Interviewer: The target is a DUF7793 domain-containing protein from Flavobacteriales: MTELENEFIRFWVVDGILYSEFKCEVNIDLDMIQKIIEARHTISNNTNQYWVYDVKKVKAFPKECRDYVDIYGQDFLYGCAAIIDSHIQKFLFNTFLKLKKSKVPFQAFTNKEKAVEWLVEIKEKNDQA

The starting binder is an antibody Fv: VH: QVQLQESGPGLVKPSETLSLTCTVSGFSVSAYAVHWVRQAPGKGLEWLGVIYFGANTNYNTPFTSRLTISVDTSKNQFSLKLSSVTAADTAVYYCARQELIALGHWGQGTLVTVSS VL: EIVLTQSPDFQSVTPKEKVTITCRASQSIDTKLHWYQQKPDQSPKLLIKHASILESGIPSRFSGSGSGTDFTLTINSLEAEDAATYYCQQSYTQRQTFGQGTKLEIK

A model of the two together, with the target as the first chain:
Amino acid sequence: MTELENEFIRFWVVDGILYSEFKCEVNIDLDMIQKIIEARHTISNNTNQYWVYDVKKVKAFPKECRDYVDIYGQDFLYGCAAIIDSHIQKFLFNTFLKLKKSKVPFQAFTNKEKAVEWLVEIKEKNDQA
Amino acid sequence: QVQLQESGPGLVKPSETLSLTCTVSGFSVSAYAVHWVRQAPGKGLEWLGVIYFGANTNYNTPFTSRLTISVDTSKNQFSLKLSSVTAADTAVYYCARQELIALGHWGQGTLVTVSS
Amino acid sequence: EIVLTQSPDFQSVTPKEKVTITCRASQSIDTKLHWYQQKPDQSPKLLIKHASILESGIPSRFSGSGSGTDFTLTINSLEAEDAATYYCQQSYTQRQTFGQGTKLEIK
């Protein structure tokens, strides 16, 4: 199984879908988000990915990090499904998904199976184009 | 502090194999893509190829039969081998680290002359 | 293969003038176009990434614009140290390409 991790996050690929989860609860800062994006780019081998991004352990995602992701965090993606937790995730969902200029389909889910189904649908459309 | 440095022979005979190393420091060789770019005297930059995570490679089309890019994690080194060289392969050879989607750190380059 | 065509190939310029260099891609590359400066006997140096984002440590007189197929590097109030060759590069495809270069000299 293709797998890469840094001190904050683990990435792996199964059946053409890129997955990630945080290793512990985190307050994202600029250094951390830079390293996360570099790790994602590295495991992607400069190819576009369908990404299931589990953010349930993220406790804070400040504006400067969101601005960084707006500019640098959207490369090598066909789409991203964020996995959120229902009782604290509305704030994080609104904060994380209110990117000024999302360039790819980007949607939050509380159910991982629904997130994967949504990404597979996008993948099937892209494969037929 | 990120550093890359190319080394190898300055002179290679036609039909032989050009062999270069790129010694790196300040980053993990398994965590970043490294590109090779060359520049013939008085000419522009020519992309040769890249090595990614898991030692996967992609080469510029004219070089697919002659070029091998590799990594040795124990030595913090990337390598380039170009077989069957001609005078057209005379160039300064660079290694460069990919940072996001651009080449942010470059080595100093090493001149290789193919003498006929 | 994506071909990048720069204009002009060469330009002789006066200090403090505004200089514009163009890069045209043979197909749309979104904003995945980067600019490099190379001074004589030196390695290329990244100036601009993602068409318009200035690399840290690069003077603010440099700027980039464009998307799709047409891109511009602008130097406002040129300085003598800006005499160099400038290259555009695309990273839209895995097989990357450089433009042919634009050489700037100071009159």
């Amino acid at each position: 199984m293709t797998e890469l991790e840094n001190e904050f996050i683990r990435f792996w690929v199964v059946d053409g879908i890129l997955y990630s989860e945080f290793k512990c609860e985190v307050n994202i800062d600029l250094d951390m988000i830079q390293k996360i994006i570099e790790a994602r780019h590295t495991i992607s081998n400069n190819t576009n990915q369908y990404w299931v991004y589990d953010v349930k352990k993220v406790k804070a995602f400040p504006k400067e990090c969101r601005d960084y992701v707006d500019i640098y965090g959207q490369d090598f993606l066909y789409g991203c499904a964020a996995i959120i937790d229902s009782h604290i995730q509305k704030f994080l969902f609104n904060t994380f998904l209110k990117l000024k200029k999302s360039k790819v389909p980007f949607q939050a889910f509380t159910n991982k199976e629904k997130a994967v189904e949504w990404l597979v649908e996008i993948k099937e459309k892209n494969d037929q184009a | 502090q990120v550093q890359l440095q190319e080394s190898g022979p300055g002179l290679v005979k036609p039909s032989e194999t050009l062999s270069l190393t790129c010694t790196v420091s300040g980053f993990s060789v398994s965590a970043y893509a490294v590109h090779w770019v060359r520049q013939a005297p008085g000419k522009g930059l020519e992309w040769l190829g890249v090595i990614y995570f898991g030692a996967n490679t992609n080469y510029n089309t004219p070089f697919t039969s002659r070029l091998t890019i590799s990594v040795d994690t124990s030595k913090n080194q990337f390598s380039l081998k170009l077989s069957s060289v001609t005078a057209a392969d005379t160039a300064v050879y660079y290694c460069a680290r990919q940072e996001l989607i651009a080449l942010g750190h470059w080595g100093q380059g090493t001149l290789v002359t193919v003498s006929s | 293969e994506i071909v990048l065509t720069q204009s002009p190939d060469f330009q002789s310029v006066t200090p403090k003038e505004k200089v514009t260099i163009t890069c045209r891609a043979s197909q749309s590359i979104d904003t995945k176009l980067h600019w490099y400066q190379q001074k004589p006997d030196q390695s290329p140096k990244l100036l601009i990434k993602h068409a318009s984002i200035l690399e840290s440590g690069i003077p603010s007189r440099f700027s980039g614009s464009g998307s799709g197929t047409d891109f511009t590097l602008t130097i406002n109030s040129l300085e003598a140290e800006d005499a160099a060759t400038y290259y555009c590069q695309q990273s839209y495809t895995q097989r990357q390409t450089f433009g042919q270069g634009t050489k700037l000299e100071i009159k």

Where do they meet?

Designer: Numbering each chain sequentially, the heavy loops cover target Leu4, the helix from Glu38 to Ile43, and Asn45 and Asn46. Heavy CDR3 and the light chain share a neighboring target patch around Tyr72 and Asp75. All structures and outcomes here are computed, so experiments might disagree.

Interviewer: The opening round is light Thr31→Asp + light Lys49→Leu. What happens?

Designer: Light Thr31 has no lasting contact, while framework light Lys49 rests against target Tyr72. The pair comes out ahead in the prediction and becomes the template. The aspartate forms a salt bridge with target Lys103, and the leucine keeps the tyrosine contact without a charge. Either could explain the gain.

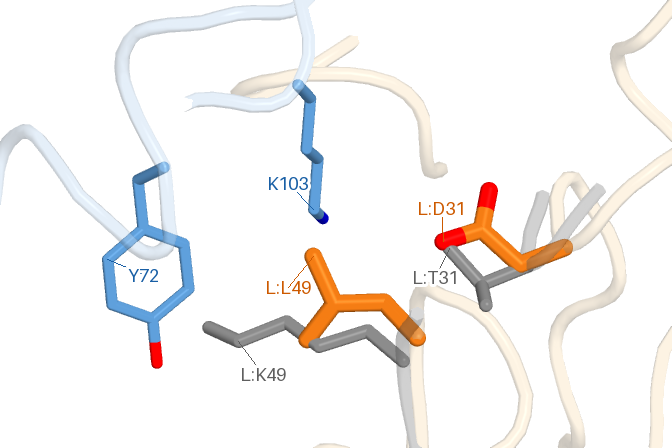
Light Thr31→Asp + light Lys49→Leu (old side chains gray, new orange) with target Tyr72 and Lys103 (blue). In every panel, a dashed line is a polar contact in that particular model; the text counts only contacts that most of the models share.

Interviewer: And heavy Phe53→Val?

Designer: This CDR2 ring lies across target Leu4, Thr42 and Ile43. Valine scores far below the template. Of those three it reaches only Thr42, so it is probably too small to cover the hydrophobic patch.

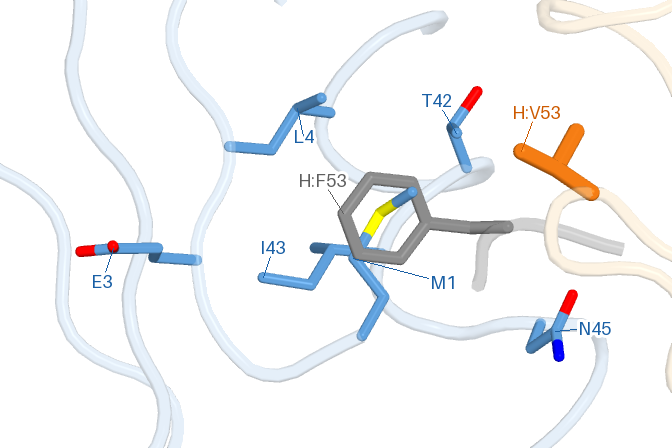
Heavy Phe53→Val with target Leu4, Thr42 and Ile43.

Interviewer: What about heavy Ala31→Ile + heavy Ile101→Gly + light Arg95→Pro?

Designer: The alanine's backbone hydrogen-bonds to target Thr42, the isoleucine meets target Asp75 and Phe76, and the arginine has no regular partner. The variant is far inferior by the score and cannot be placed reliably. Glycine and proline might disturb the two CDR3 loops, but no mutation can be singled out.

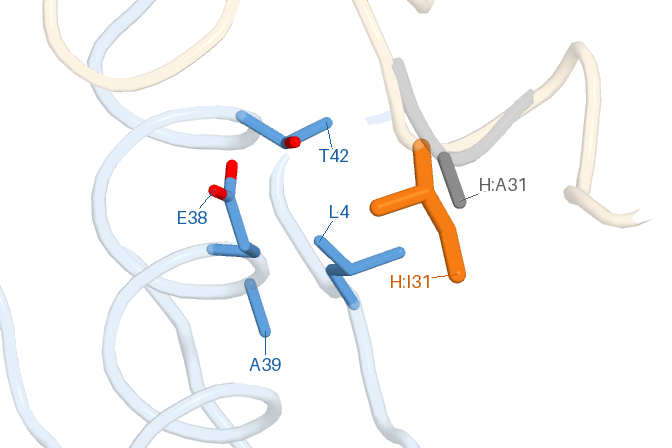
Heavy Ala31→Ile, overlaid on the template's pose, with target Leu4 and Thr42.

Interviewer: How does heavy Ala31→His + light Ile53→Phe + light Gln96→Trp fare?

Designer: The alanine offers just that backbone bond, light Ile53 touches target Ile71 and Tyr72, and light Gln96 grazes target Asn46. This set is expected to enhance affinity and becomes the template. The histidine adds contact with target Leu4 and a hydrogen bond to target Glu5's backbone. The phenylalanine sits on target Ile71, and the tryptophan stays marginal. The histidine's reach may help, though the gain belongs to the set.

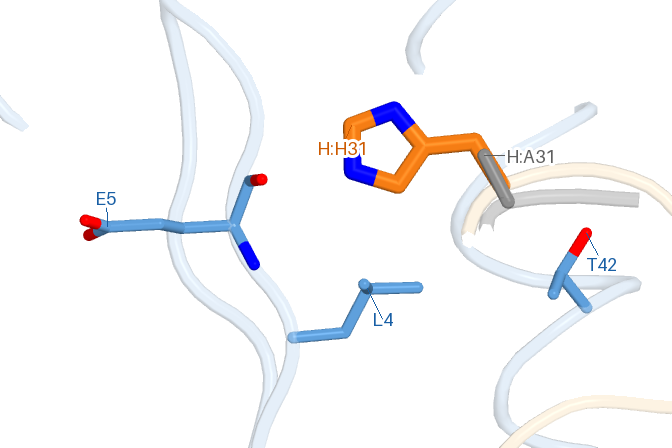
Heavy Ala31→His with target Leu4, Glu5 and Thr42.

Interviewer: Next, heavy Ser30→Gln + heavy Tyr32→Gln + light His50→Arg?

Designer: The serine brushes target Leu4 and Thr42, the tyrosine leans on target Glu38, and the histidine touches target Tyr72 while hydrogen-bonding to Asp75. The variant comes out behind in the prediction. Both glutamines make only faint contact, and the arginine bonds to target Ile71's backbone instead. Losing the two rings' contacts, along with nearby hydrogen bonds, plausibly accounts for it.

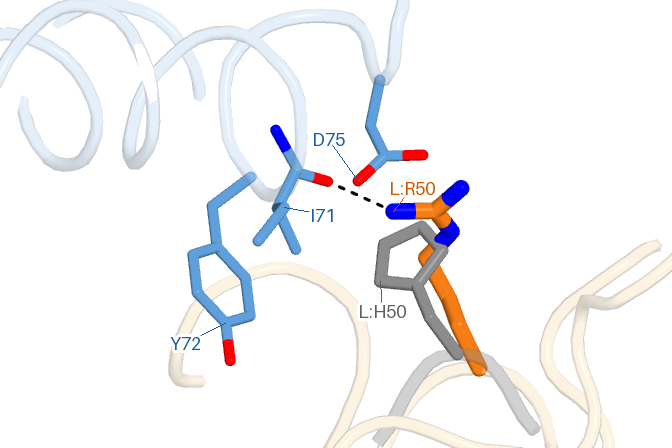
Light His50→Arg with target Ile71, Tyr72 and Asp75.

Interviewer: What comes of heavy Asn56→Asp + heavy Ile101→Tyr?

Designer: The asparagine skims target Asn45, and the isoleucine sits against target Asp75 and Phe76. The pair scores far below the template, with no dependable binding arrangement. Added bulk or added charge might be responsible, but there are no trustworthy contacts to judge by.

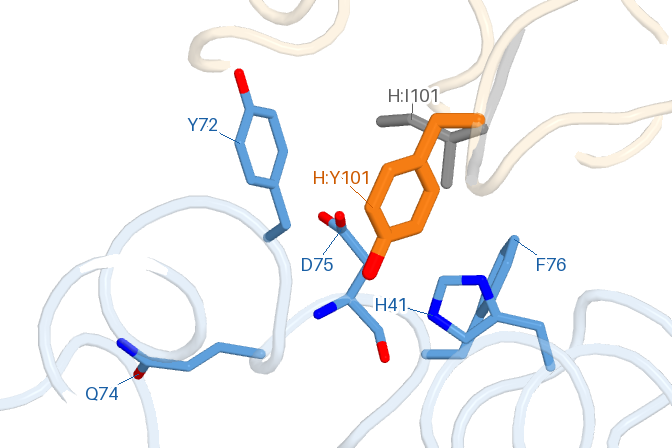
Heavy Ile101→Tyr, overlaid on the template's pose, with target Asp75 and Phe76.

Interviewer: And heavy Tyr32→Phe + light Leu49→Ile?

Designer: These touch target Glu38 and Tyr72, respectively. The prediction is about level, so the template stays. Both contacts survive, although a few elsewhere lapse, suggesting that these positions tolerate similar shapes.

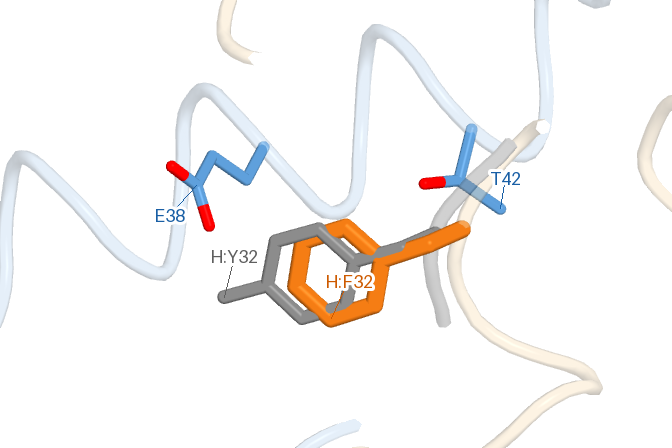
Heavy Tyr32→Phe with target Glu38 and Thr42.

Interviewer: What about heavy Tyr52→Asn + heavy Leu100→Asp + light Leu49→Ile?

Designer: Heavy Tyr52 covers target Asn45 and Asn46. Both leucines touch target Tyr72, and heavy Leu100's backbone bonds to target Glu38 and His41. The combination is expected to reduce affinity sharply, and its placement is uncertain. An aspartate near target Glu38 could be repelled, but removing the ring could matter too.

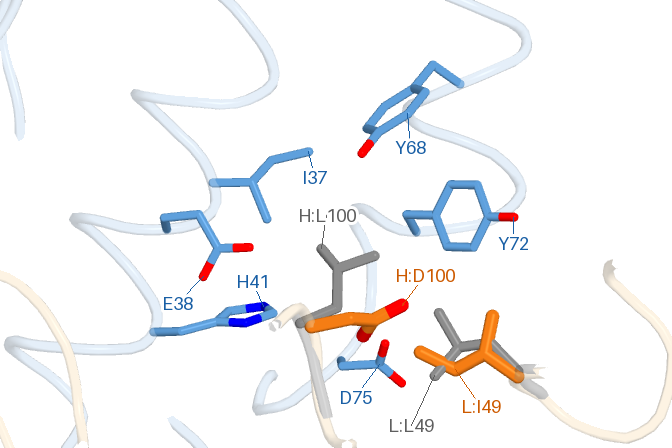
Heavy Leu100→Asp + light Leu49→Ile, overlaid on the template's pose, with target Glu38, His41 and Tyr72.

Interviewer: How about heavy Phe53→Leu + light Phe53→Trp?

Designer: The heavy ring spans target Thr2 to Leu4, Thr42 and Ile43, while the light ring meets target Ile71. This round is inferior by the score. The tryptophan adds target Tyr72, but the leucine covers only target Leu4, Ala39 and Thr42. As with valine, reduced coverage seems the likely cost.

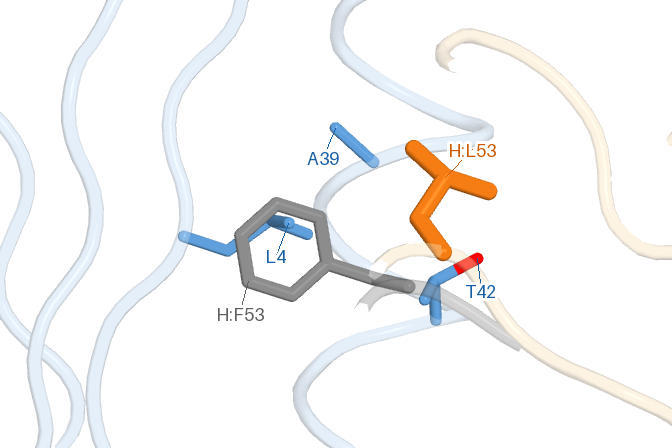
Heavy Phe53→Leu, with the old binder overlaid on the new pose, beside target Leu4, Ala39 and Thr42.

Interviewer: Then heavy Tyr52→Pro + light Asp31→Glu + light Phe53→Leu?

Designer: The tyrosine contacts target Asn45 and Asn46, the aspartate pairs with target Lys103, and the phenylalanine touches target Ile71. The result scores below the template. Glutamate preserves the salt bridge and leucine shifts to target Tyr72, but proline merely grazes target Thr42. Losing the ring over the asparagines may be the main problem.

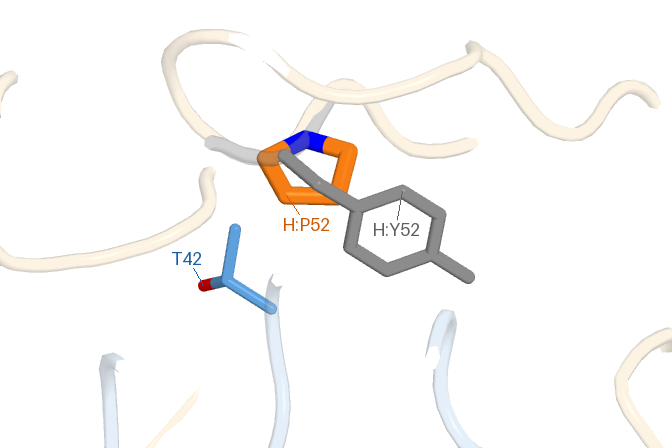
Heavy Tyr52→Pro, with the old binder overlaid on the new pose, beside target Thr42.

Interviewer: What does heavy His31→Ile + heavy Ile101→Ala do?

Designer: The histidine engages target Leu4, Glu5 and Thr42, and the isoleucine target Asp75 and Phe76. Predicted affinity is about unchanged, and the template stands. Heavy Ile31 touches only target Thr42, and the alanine hardly reaches its neighbors. A new hydrogen bond from heavy Tyr32 to target Glu38 may compensate, but the contacts don't fully explain the tie.

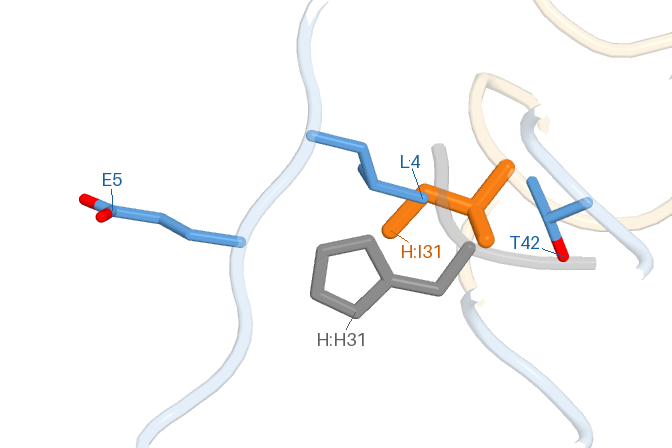
Heavy His31→Ile with target Leu4, Glu5 and Thr42.

Interviewer: And heavy Leu100→Val?

Designer: The leucine lies against target His41 and Tyr72, with backbone bonds to target Glu38 and His41. Valine is superior by the score and enters the template. It keeps both bonds and the tyrosine contact, while heavy CDR2 gains contacts with target Thr42 and Asn45. The shorter side chain perhaps lets that loop settle closer.

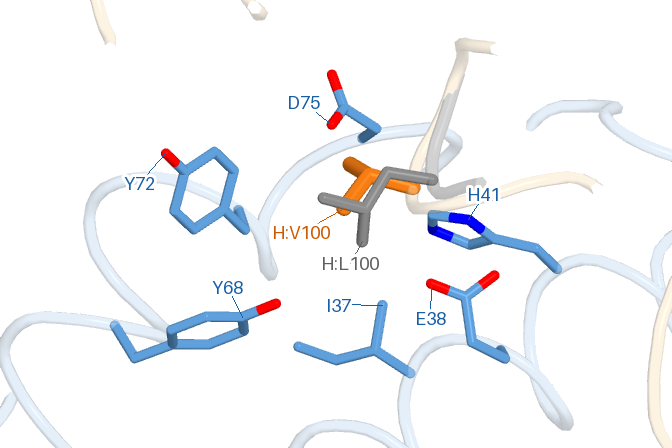
Heavy Leu100→Val with target Glu38, His41 and Tyr72.

Interviewer: What about heavy Val100→Pro?

Designer: Valine holds those backbone bonds and touches target Tyr72. Proline comes out far behind in the prediction. It still meets the tyrosine but loses the bond to target Glu38, probably because proline has no backbone NH to donate.

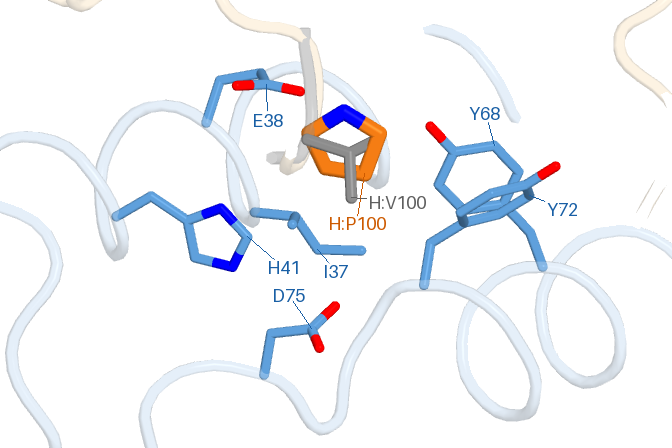
Heavy Val100→Pro with target Glu38, His41 and Tyr72.

Interviewer: How does heavy His31→Gly + heavy Phe53→Arg + light His50→Tyr compare?

Designer: The two heavy residues cover target Glu3 to Asn6, Thr42 and Ile43, while light His50 engages target Tyr72 and Asp75. The variant scores far below the template and finds no convincing fit. A charge on the hydrophobic patch is one possible cause, inseparable here from the other mutations.

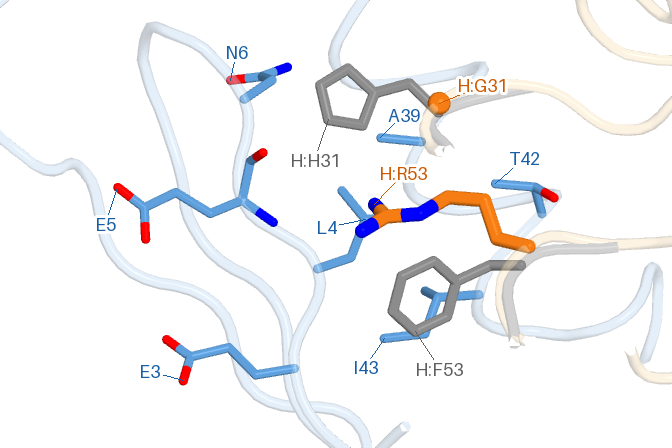
Heavy His31→Gly + heavy Phe53→Arg, overlaid on the template's pose, with target Leu4, Glu5 and Ile43.

Interviewer: And heavy Ser30→Leu + heavy Tyr32→Phe + heavy Tyr52→Leu?

Designer: The serine is peripheral, heavy Tyr32 meets target Glu38, and heavy Tyr52 now hydrogen-bonds to target Asn46 and Asn45's backbone. These mutations are expected to reduce affinity greatly. Heavy Leu30 finds no partner and heavy Phe32 keeps its contact, but heavy Leu52 loses the hydrogen bonds and heavy His31 leaves target Leu4. Since heavy Phe32 is tolerated in another round, suspicion falls mainly on heavy Leu52.

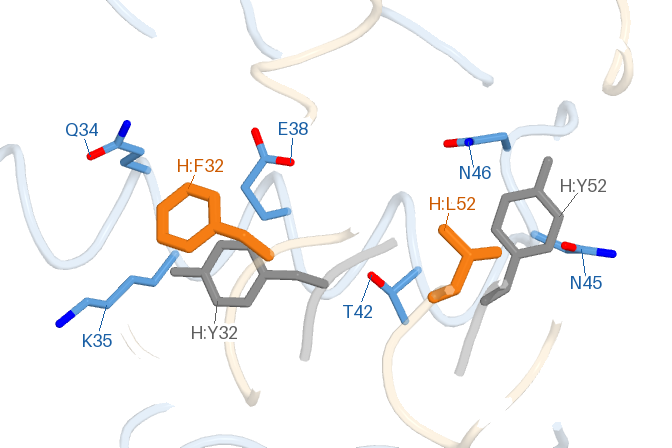
Heavy Tyr32→Phe + heavy Tyr52→Leu with target Glu38, Asn45 and Asn46.

Interviewer: What happens with heavy Phe53→Tyr?

Designer: The ring covers target Glu3, Leu4, Thr42 and Ile43. Tyrosine scores about even and is not adopted. It retains that coverage and adds a hydrogen bond to target Glu3's backbone, suggesting that the ring matters more than the hydroxyl.

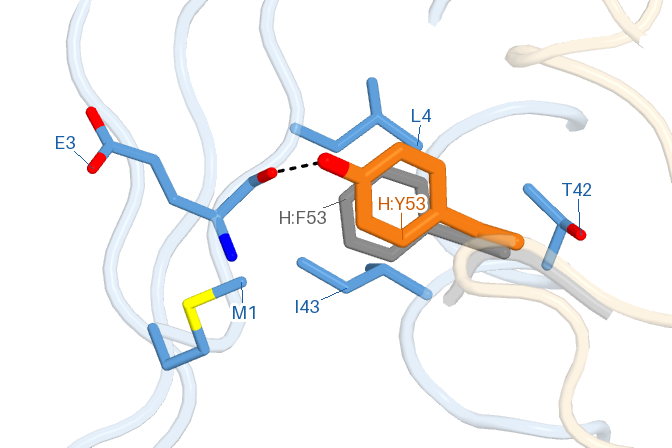
Heavy Phe53→Tyr with target Glu3, Leu4, Thr42 and Ile43.

Interviewer: Which design is best overall?

Designer: The one carrying heavy Ala31→His + heavy Leu100→Val + light Thr31→Asp + light Lys49→Leu + light Ile53→Phe + light Gln96→Trp. It scores far above the start, with a confidently predicted interface: VH: QVQLQESGPGLVKPSETLSLTCTVSGFSVSHYAVHWVRQAPGKGLEWLGVIYFGANTNYNTPFTSRLTISVDTSKNQFSLKLSSVTAADTAVYYCARQEVIALGHWGQGTLVTVSS VL: EIVLTQSPDFQSVTPKEKVTITCRASQSIDDKLHWYQQKPDQSPKLLILHASFLESGIPSRFSGSGSGTDFTLTINSLEAEDAATYYCQQSYTQRWTFGQGTKLEIK

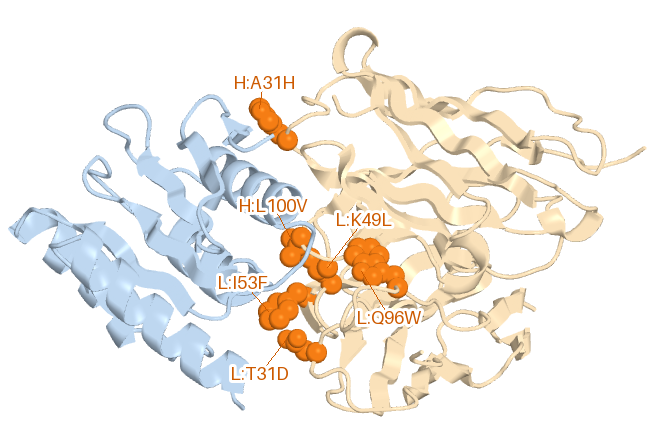
The final complex, with the target pale blue, the binder pale orange and the changed side chains as orange spheres.

Interviewer: What does this target want from a binder?

Designer: The predictions favor an aromatic ring at heavy 53 over target Leu4 and Ile43, and tyrosine at heavy 52 against target Asn45 and Asn46. At heavy 100 they favor compact, hydrophobic valine, its backbone free to bond with target Glu38 and His41.

Support from combined mutations is less certain. It points to a ring at heavy 32, histidine at light 50 beside target Asp75, an acid at light 31 facing target Lys103, and hydrophobic residues at light 49 and 53 around target Ile71 and Tyr72. Heavy 31 and 101 allow some variation, though variants including glycine or tyrosine at heavy 101 fall far behind.

The predictions argue most clearly against proline at heavy 100 and smaller aliphatic residues at heavy 53, and every combination that removes heavy Tyr52 also scores lower.